# Mutating a nanobody against an archaeal glutaredoxin domain

The target is a glutaredoxin domain-containing protein from Candidatus Bathyarchaeota.

Target sequence: MKSGPRVYTLPDCPLCDSLKGWLRARGIEFEERPFDTEAQLDLIMRNVFGNPPVLEAESRVAPSEELFPGEVLDEERVMEVLRAEEA

Starting nanobody, numbered sequentially along the chain: QVQLVESGGGLVQAGGSLRLSCAASGATFIIQMMTWFRQAPGKEREFVAAVFESGGITTYLPSVKGRFTISRDNAKNTVYLQMSSLKPEDTAVYYCGGYIIPLSSGGFLNMYWGQGTQVTVSS

The two are predicted to dock like this:
Amino acid sequence: MKSGPRVYTLPDCPLCDSLKGWLRARGIEFEERPFDTEAQLDLIMRNVFGNPPVLEAESRVAPSEELFPGEVLDEERVMEVLRAEEA
Amino acid sequence: QVQLVESGGGLVQAGGSLRLSCAASGATFIIQMMTWFRQAPGKEREFVAAVFESGGITTYLPSVKGRFTISRDNAKNTVYLQMSSLKPEDTAVYYCGGYIIPLSSGGFLNMYWGQGTQVTVSS
């Protein structure tokens, strides 16, 4: 059984919906986790400071500020993070 | 708009103690988690300690565990970092930060930072 990327989300989060939709449209499986206090602490302790959605691969983590510059999805950046999962 | 203001930094000899404070002010808000970070010259900012809204759950950087204590006073919207057995390597600018929900205009959870307070530990 192999582990895939994770997406940390909040309810009523349009950028979260956008990232999840983009991933699903390309057949990319992911685990969704709530951006609760446990997630917030874990990410902060790893020097990841930012708002959801947060995309996590095995060796790379990116918050919404990196994935959605100017609130527009940076598809190449998403693929860069996902490639780190496979590396 | 929420503002975080640190105080209590200063110069202290190795082995000494300091207590840092971080006061949150502004319109009505909910503080979910407060943290202390530090940044020494030429280094990346590093996590020091965190406390959850209830004040019961705390986490520490391993090198400060047993020497530093984070706590909060919800009535004053203030977080403290009690530092003891200070070492020269603790010298840094200390920042408080937190995930906070401002309620005055239907605000959303967001990360806030203070301006920092200098701690200098002389040998």
């Amino acid at each position: 059984m192999k582990s895939g990327p994770r997406v940390y989300t909040l309810p009523d989060c349009p950028l979260c919906d956008s990232l999840k939709g983009w991933l699903r449209a390309r057949g990319i499986e992911f685990e969704e986790r709530p951006f609760d206090t446990e997630a917030q602490l874990d990410l902060i302790m790893r020097n990841v400071f930012g708002n959801p959605p947060v995309l996590e691969a095995e060796s790379r983590v990116a918050p919404s500020e990196e994935l959605f510059p100017g609130e527009v999805l940076d598809e190449e950046r998403v693929m860069e993070v996902l490639r780190a999962e496979e590396a | 708009q929420v503002q975080l203001v640190e105080s209590g930094g200063g110069l202290v000899q190795a082995g000494g103690s300091l207590r840092l404070s971080c006061a949150a002010s502004g319109a009505t808000f909910i503080i979910q988690m407060m943290t202390w970070f530090r940044q020494a010259p030429g280094k990346e900012r590093e996590f020091v300690a965190a406390v959850f809204e209830s004040g019961g759950i705390t986490t520490y950087l391993p090198s400060v565990k047993g020497r530093f204590t984070i706590s909060r006073d919800n009535a004053k919207n203030t977080v403290y970092l009690q530092m003891s057995s200070l070492k020269p390597e603790d010298t840094a600018v200390y920042y408080c930060g937190g995930y906070i929900i401002p309620l005055s205009s239907g605000g959303f959870l967001n990360m806030y930072w203070g301006q920092g307070t200098q701690v200098t530990v002389s040998s």

Every structure and binding effect described here is a model's prediction, and none is an experimental result.

1. The first mutant changes three residues in the binder's CDR3 loop: Tyr99 to Phe, Gly106 to Leu and Phe108 to Lys. Tyr99 rests against the target's Phe35, Gln40 and Ile44 and hydrogen-bonds to the Gly50 backbone, while the other two make no lasting contact. The predicted interaction gains strength over the starting sequence, so this mutant becomes the parent. The binder repositions, with Phe99 against the target's Ile44 and Phe49, Lys108 against Asn51, and Leu106 still free. Its Ile101 and Pro102 also reach the target's Gln40. Phenylalanine plausibly suits its greasy neighbours, but no single mutation can take the credit.

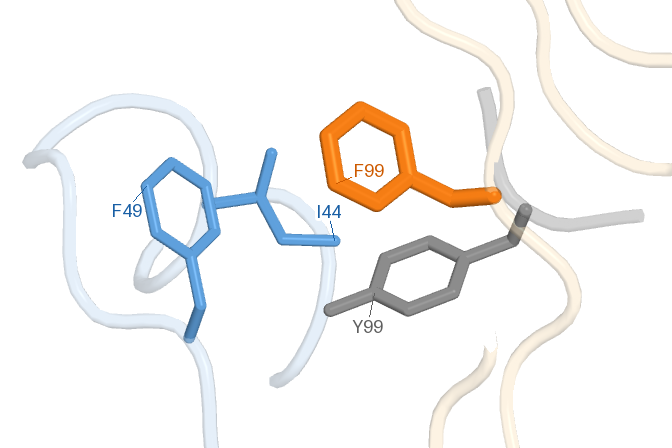
Tyr99 to Phe beside the target's Ile44 and Phe49, with the old binder laid onto the new pose (old side chain gray, new one orange, target residues blue). Dashes in these pictures mark polar contacts in a single prediction; the text counts only contacts that most of the models share.

2. The binder is altered by Pro102 to Gly, Ser105 to Ile and Lys108 to Tyr. Pro102 meets the target's Gln40 through packing and a backbone hydrogen bond, Ser105 bonds to the Asp12 backbone and touches Cys13, and Lys108 lies against Asn51. The modelled grip loosens, and the parent stays. Gly102 keeps only the hydrogen bond and Ile105 loses steady contact, which may outweigh a new backbone bond from Tyr108 to the target's Asn51.

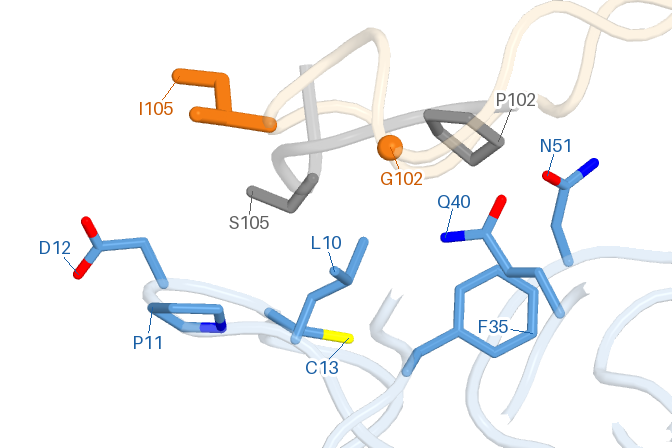
Ser105 to Ile and Pro102 to Gly, with target residues including Asp12, Cys13 and Gln40.

3. Next come Phe99 to Ile, Ile101 to Gln and Ser105 to Val. The old residues contact the target's Ile44 and Phe49, Thr37 and Gln40, and Asp12 and Cys13, respectively. Relative to the parent sequence, this mutant is predicted to bind worse, and it is dropped. In a shifted pose, Ile99 reaches the target's Gln40 and Ile44 but misses Phe49, Gln101 hydrogen-bonds to Thr37, and Val105 holds nothing steadily. The new polar contact apparently cannot repay the losses.

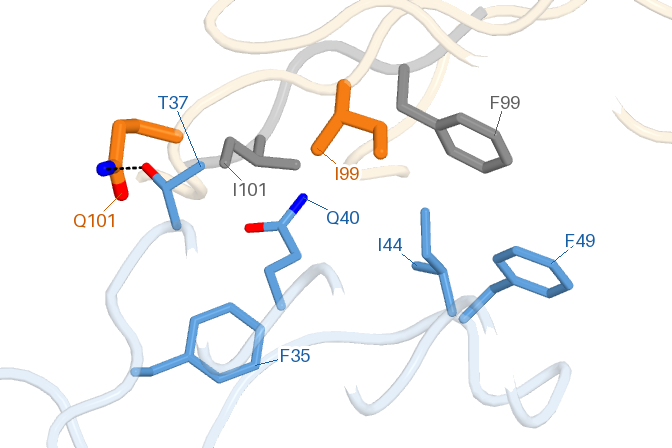
Phe99 to Ile and Ile101 to Gln, near the target's Thr37, Gln40, Ile44 and Phe49.

4. Phe99 to Met alone replaces the binder's ring that sits against the target's Ile44 and Phe49. The predicted interface is likely worse than the parent's, so Phe99 stays. Methionine touches the same residues, leaving the contacts unable to explain the loss. A rigid, flat ring may fit this spot better than a flexible chain.

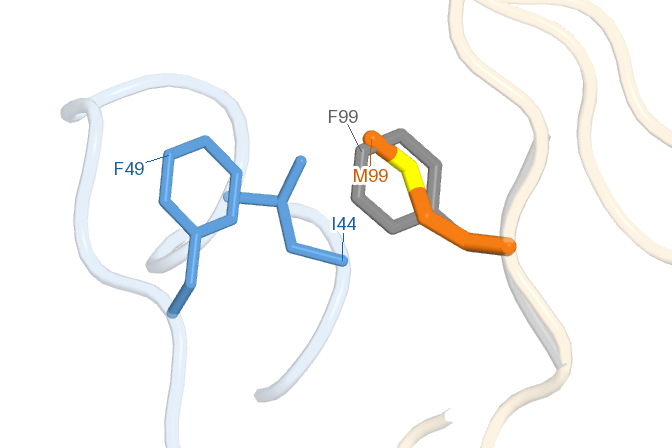
Phe99 to Met, with the target's Ile44 and Phe49.

5. Leu109 to Tyr changes a CDR3 residue that leans on the target's Phe49 and makes a backbone hydrogen bond to Asn51. The modelled interaction keeps about the strength of the parent sequence, which is retained. Tyrosine preserves both contacts and adds packing on the target's Gly50 and Asn51. However, the binder's Lys108 comes off Asn51 and its Pro102 trades packing on Gln40 for Phe35, so gains and losses may cancel.

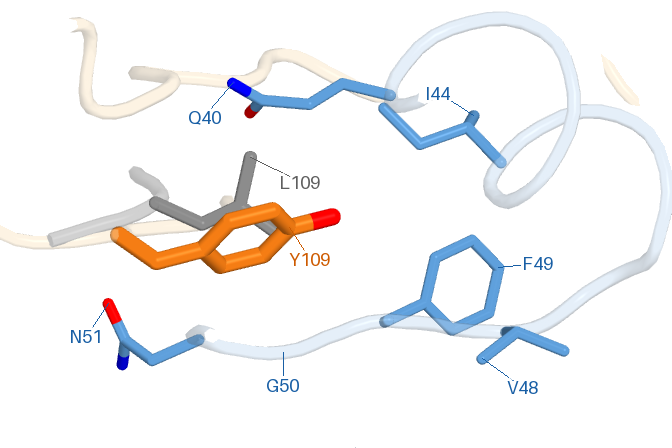
Leu109 to Tyr, with target residues including Phe49, Gly50 and Asn51.

6. The binder is altered by Lys108 to Asn, shortening a side chain that lies against the target's Asn51. Its predicted grip stays much as it was, and the parent is unchanged. Asn108 only grazes Asn51, and the pose shifts: the binder's Pro102 leaves the target's Gln40 while its Met33 and Phe99 move onto it. Lysine's charge and length seem dispensable here.

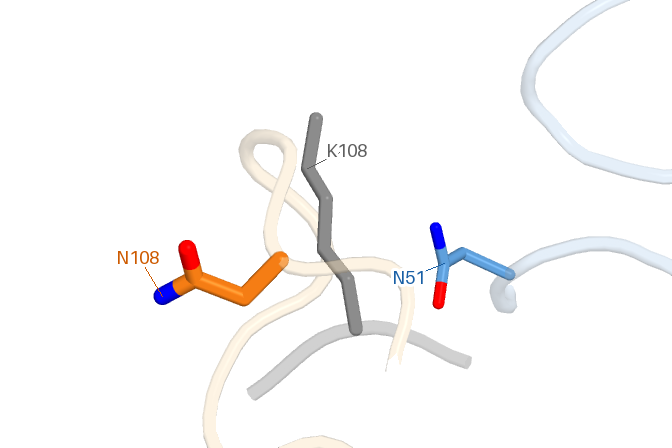
Lys108 to Asn, next to the target's Asn51.

7. Leu103 to Arg and Ser105 to Gly both fall in CDR3. Leu103 merely brushes the target's Leu10 and Thr37, while Ser105 bonds to the Asp12 backbone and touches Cys13. Relative to the parent sequence, this mutant is predicted to bind better, and it becomes the new parent. Arg103 makes only light contact, but Gly105 forms a backbone-to-backbone hydrogen bond with the target's Pro11. The binder's Pro102 also settles on Leu10, and its Leu106 on Asp12. Glycine may let the two loops draw together, though its effect cannot be separated from arginine's.

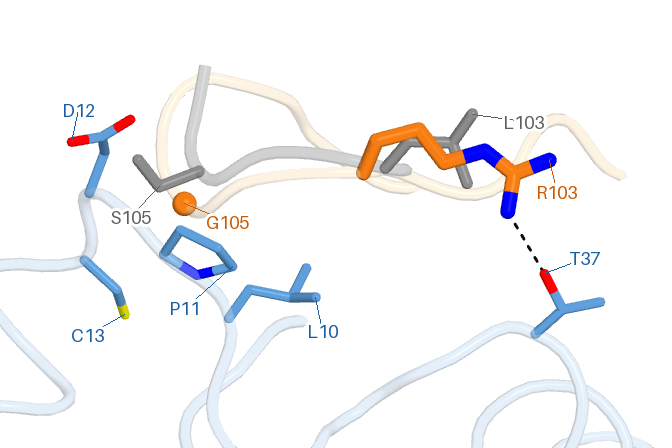
Ser105 to Gly and Leu103 to Arg, beside the target's Leu10 to Cys13 and Thr37.

8. This mutant combines Phe99 to Val, Ile101 to Ser and Lys108 to Leu. Phe99 covers the target's Ile44 and Phe49, Ile101 meets Thr37 and Gln40, and Lys108 meets Asn51. The computed interface is likely far worse than the parent's, and the mutant is discarded. Leu108 still reaches the target's Asn51, but Val99 hardly touches anything and Ser101 has no stable partner. The pose shifts and the bond to the target's Pro11 disappears. Shrinking two hydrophobic side chains probably removes too much support.

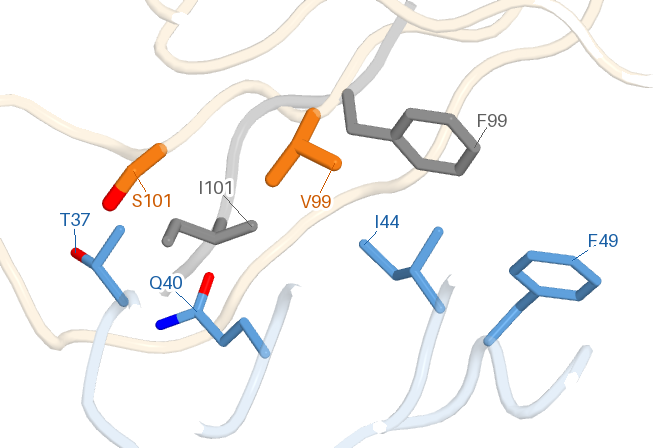
Phe99 to Val and Ile101 to Ser, with the target's Thr37, Gln40, Ile44 and Phe49.

9. Pro102 to His, Arg103 to Trp and Gly107 to Leu come together. Pro102 holds the target's Leu10 and Gln40, Arg103 skims Leu10, Pro11 and Thr37, and Gly107 skims Asn51. The predicted interaction loses a great deal of strength against the parent sequence, which stands. Trp103 spreads over the target's Leu10, Pro11, Phe35 and Asp36, but His102 and Leu107 make only glancing contact. The binder's Gly105 and Leu106 let go of Pro11 and Asp12, suggesting that the added bulk disturbs the loop's fit.

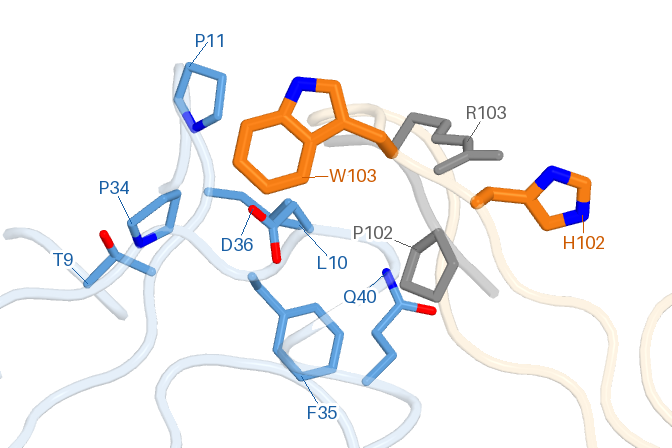
Arg103 to Trp and Pro102 to His, with target residues including Leu10, Pro11, Phe35, Asp36 and Gln40.

10. The binder is altered by Phe99 to Glu and Leu106 to Phe, at positions touching the target's Ile44 and Phe49, and its Asp12, respectively. The modelled grip loosens sharply, and neither mutation is kept. No reliable pose emerges, so the new contacts are unknown. Burying a negative charge against hydrophobic residues is a plausible cause, although Phe106 may contribute.

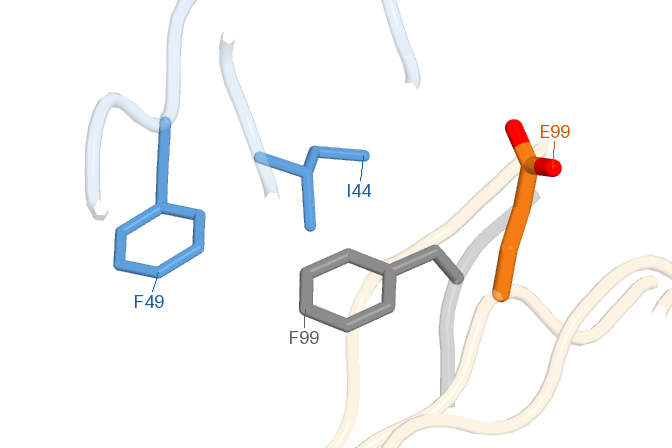
Phe99 to Glu near the target's Ile44 and Phe49, with the mutant laid onto the earlier design's pose.

11. Gly105 to Pro and Gly107 to Ile replace two CDR3 glycines, the first bonded to the target's Pro11 backbone and the second just brushing Asn51. Relative to the parent sequence, the mutant is expected to bind worse, so both glycines stay. Pro105 rests on the target's Leu10 and Cys13 without the Pro11 bond, and Ile107 remains peripheral. The binder's Pro102 and Leu106 also come off Leu10 and Asp12. Proline has no backbone NH and restricts the chain's shape, either of which could matter.

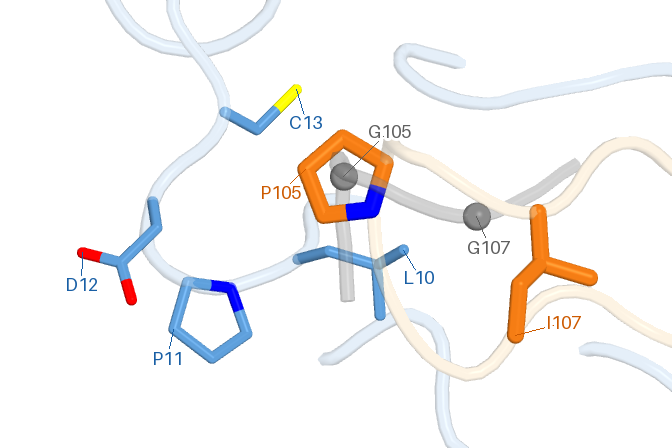
Gly105 to Pro and Gly107 to Ile, with the target's Leu10, Pro11, Asp12 and Cys13.

12. Phe99 to Trp enlarges the binder's ring on the target's Ile44 and Phe49, while Ile101 to Ser shrinks the side chain on Thr37 and Gln40. The predicted interface is likely far worse than the parent's, and the mutant is set aside. In a shifted pose, Trp99 touches the target's Phe35, Gln40 and Ile44 and hydrogen-bonds to the Gly50 backbone and Asn51. Ser101 has no lasting partner, though, and CDR3 loses contacts with the target's Leu10, Pro11 and Asp12. One well-connected residue seems unable to make up for the rest of the loop.

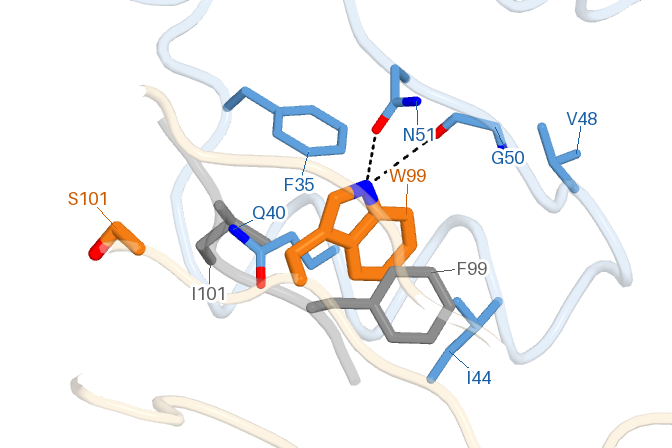
Phe99 to Trp and Ile101 to Ser, with target residues including Phe35, Gln40, Ile44, Gly50 and Asn51, and the old binder laid onto the new pose.

13. Ala50 to Ser in CDR2 joins Phe99 to Leu and Leu109 to Tyr. Ala50 grazes the target's Leu41, Phe99 touches Ile44 and Phe49, and Leu109 touches Phe49 and Asn51. The computed interaction loses much of its strength against the parent sequence, which carries on. Ser50 still only grazes Leu41, and Tyr109 behaves as in mutant 5, where it was roughly neutral. Suspicion therefore falls on Leu99, which keeps the target's Ile44 but misses Phe49.

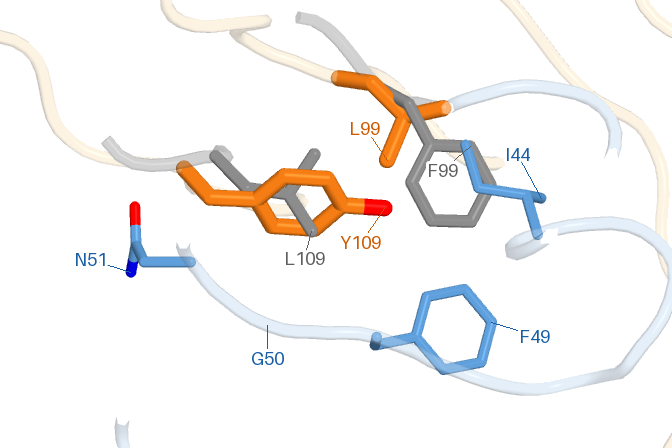
Leu109 to Tyr and Phe99 to Leu, with the target's Ile44, Phe49, Gly50 and Asn51.

14. The binder is altered by Lys108 to Asp and Leu109 to Ala. Both old residues contact the target's Asn51, and Leu109 also leans on Phe49. The predicted grip loosens, and the parent is kept. Asp108 scarcely reaches Asn51, Ala109 has no steady contact, and the hold on the target's Pro11 and Asp12 goes too. Since position 108 tolerated asparagine earlier, losing leucine's bulk is a reasonable suspect, but the new negative charge could also hurt.

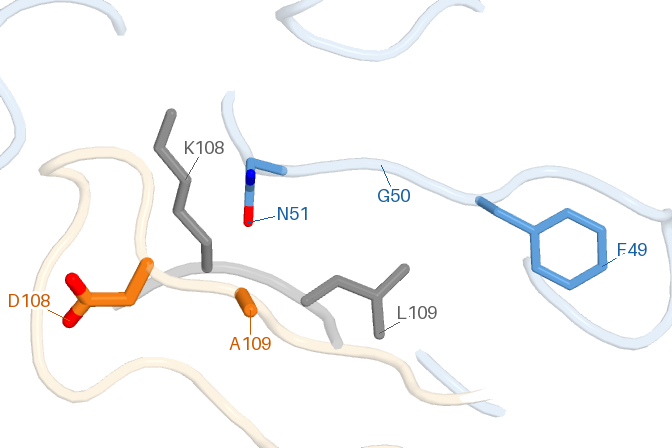
Leu109 to Ala and Lys108 to Asp, with the target's Phe49, Gly50 and Asn51.

15. Phe99 to Leu is paired with Arg103 to Thr. Phe99 sits on the target's Ile44 and Phe49, while Arg103 lightly touches Leu10, Pro11 and Thr37. Relative to the parent sequence, this mutant is predicted to bind far worse, and it goes no further. Thr103 stays marginal, Leu99 again misses the target's Phe49, and the binder's Lys108 leaves Asn51. The resemblance to mutant 13 suggests that leucine is a poor substitute for the ring.

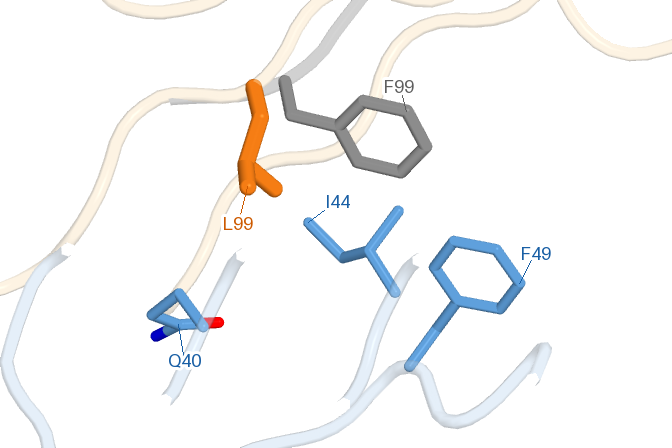
Phe99 to Leu, with the target's Gln40, Ile44 and Phe49.

16. Phe52 to Ile changes a CDR2 residue that lies against the target's Thr37 and Leu41. The modelled interface is likely better than the parent's, making this mutant the new parent. Ile52 only brushes Thr37, while the binder's Met33 moves from the target's Ile44 onto Thr37. The contacts do not readily explain the gain, though a smaller side chain might relieve crowding against this helix.

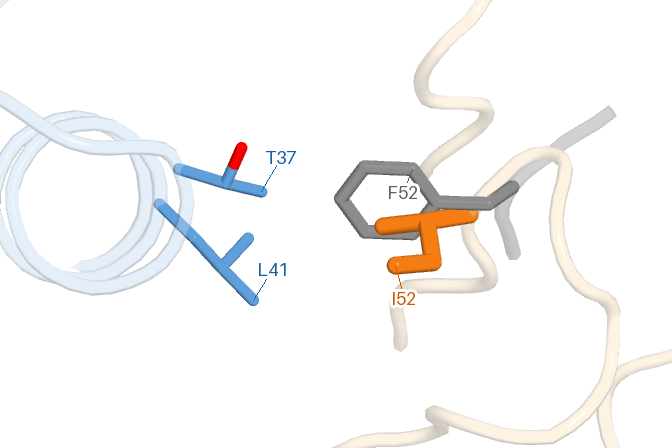
Phe52 to Ile, beside the target's Thr37 and Leu41.

17. Pro102 to Leu replaces the CDR3 proline that rests on the target's Leu10 and Gln40 and makes a backbone hydrogen bond to Gln40. The predicted interaction loses strength against the parent sequence, so proline stays. Leu102 keeps the bond and touches the target's Leu10, Phe35 and Pro52. However, the binder's Ile101 comes off Gln40 and its Leu109 off Phe49. Proline's compact ring may hold the loop in a shape that serves its neighbours.

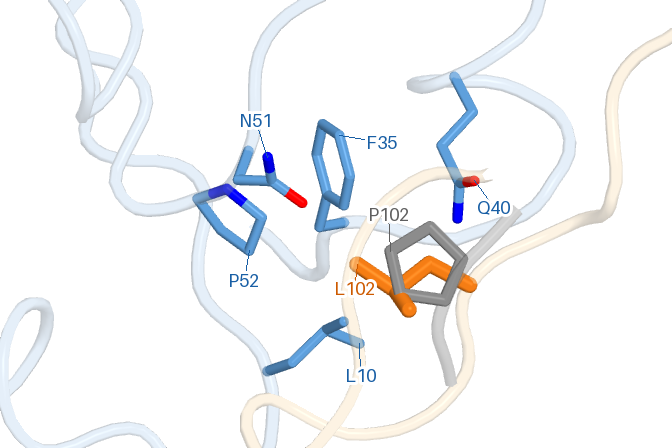
Pro102 to Leu, with the target's Leu10, Phe35, Gln40, Asn51 and Pro52.

18. The binder is altered by Phe99 to Trp and Arg103 to Trp. Phe99 contacts the target's Ile44 and Phe49, and in this parent Arg103 hydrogen-bonds to Thr37. The modelled grip loosens greatly, and the parent stands. Trp99 keeps both partners, but Trp103 only skims the target's Leu10 and Pro11, with no bond to Thr37. The binder's Pro102 also loses Gln40. The large rings may push CDR3 out of place, though their effects cannot be separated.

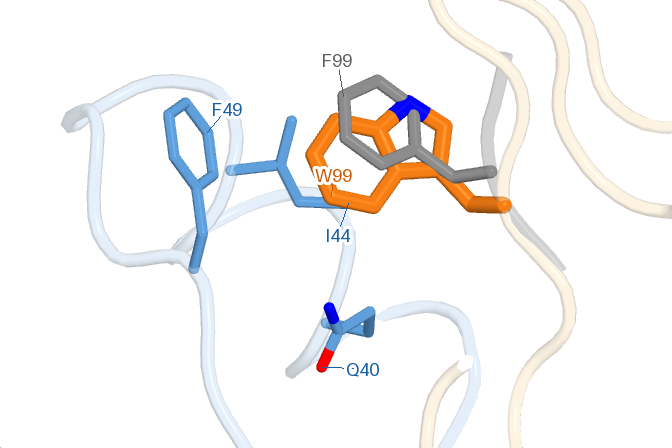
Phe99 to Trp, with the target's Gln40, Ile44 and Phe49.

The best design overall is mutant 16, which carries Phe52 to Ile, Tyr99 to Phe, Leu103 to Arg, Ser105 to Gly, Gly106 to Leu and Phe108 to Lys. It is predicted to bind far better than the starting nanobody, with moderate confidence in the modelled interface.

Final sequence: QVQLVESGGGLVQAGGSLRLSCAASGATFIIQMMTWFRQAPGKEREFVAAVIESGGITTYLPSVKGRFTISRDNAKNTVYLQMSSLKPEDTAVYYCGGFIIPRSGLGKLNMYWGQGTQVTVSS

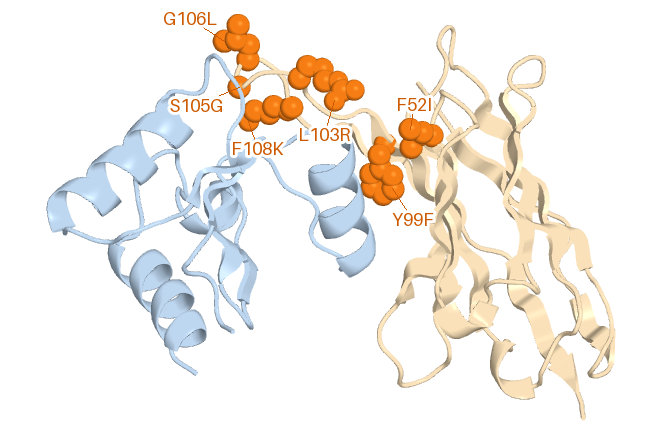
The whole final complex, with the target pale blue, the binder pale orange and the side chains that differ from the start as orange spheres.

The predictions favor a binder that covers the target's Ile44 and Phe49 with hydrophobic side chains. Phenylalanine at binder position 99 does this alongside the framework's Phe37, while Arg45, Leu109, Met111 and Trp113 also gather around the target's Phe49. Position 109 accepts leucine or tyrosine, both of which keep a backbone bond to the target's Asn51, and position 108 accepts lysine or asparagine.

Along the target's helix, the favored binder places Met33 on Thr37 and Leu41, Phe47 and Thr59 on Met45, a hydrophobic Ile101 on Thr37 and Gln40, and a compact Pro102 on Gln40. Isoleucine is preferred to phenylalanine at position 52. The binder's Arg103 bonds to the target's Thr37, and its Gly105 and Leu106 lie close against Pro11 and Asp12.

The models argue against replacing Phe99 or Pro102, as every mutant that did so fared worse. With less certainty, because these mutations came in groups, they also disfavor polar residues at 101, tryptophan at 103, isoleucine, valine or proline at 105, and alanine at 109. Extra contacts at one position tend not to help when they cost the rest of CDR3 its fit.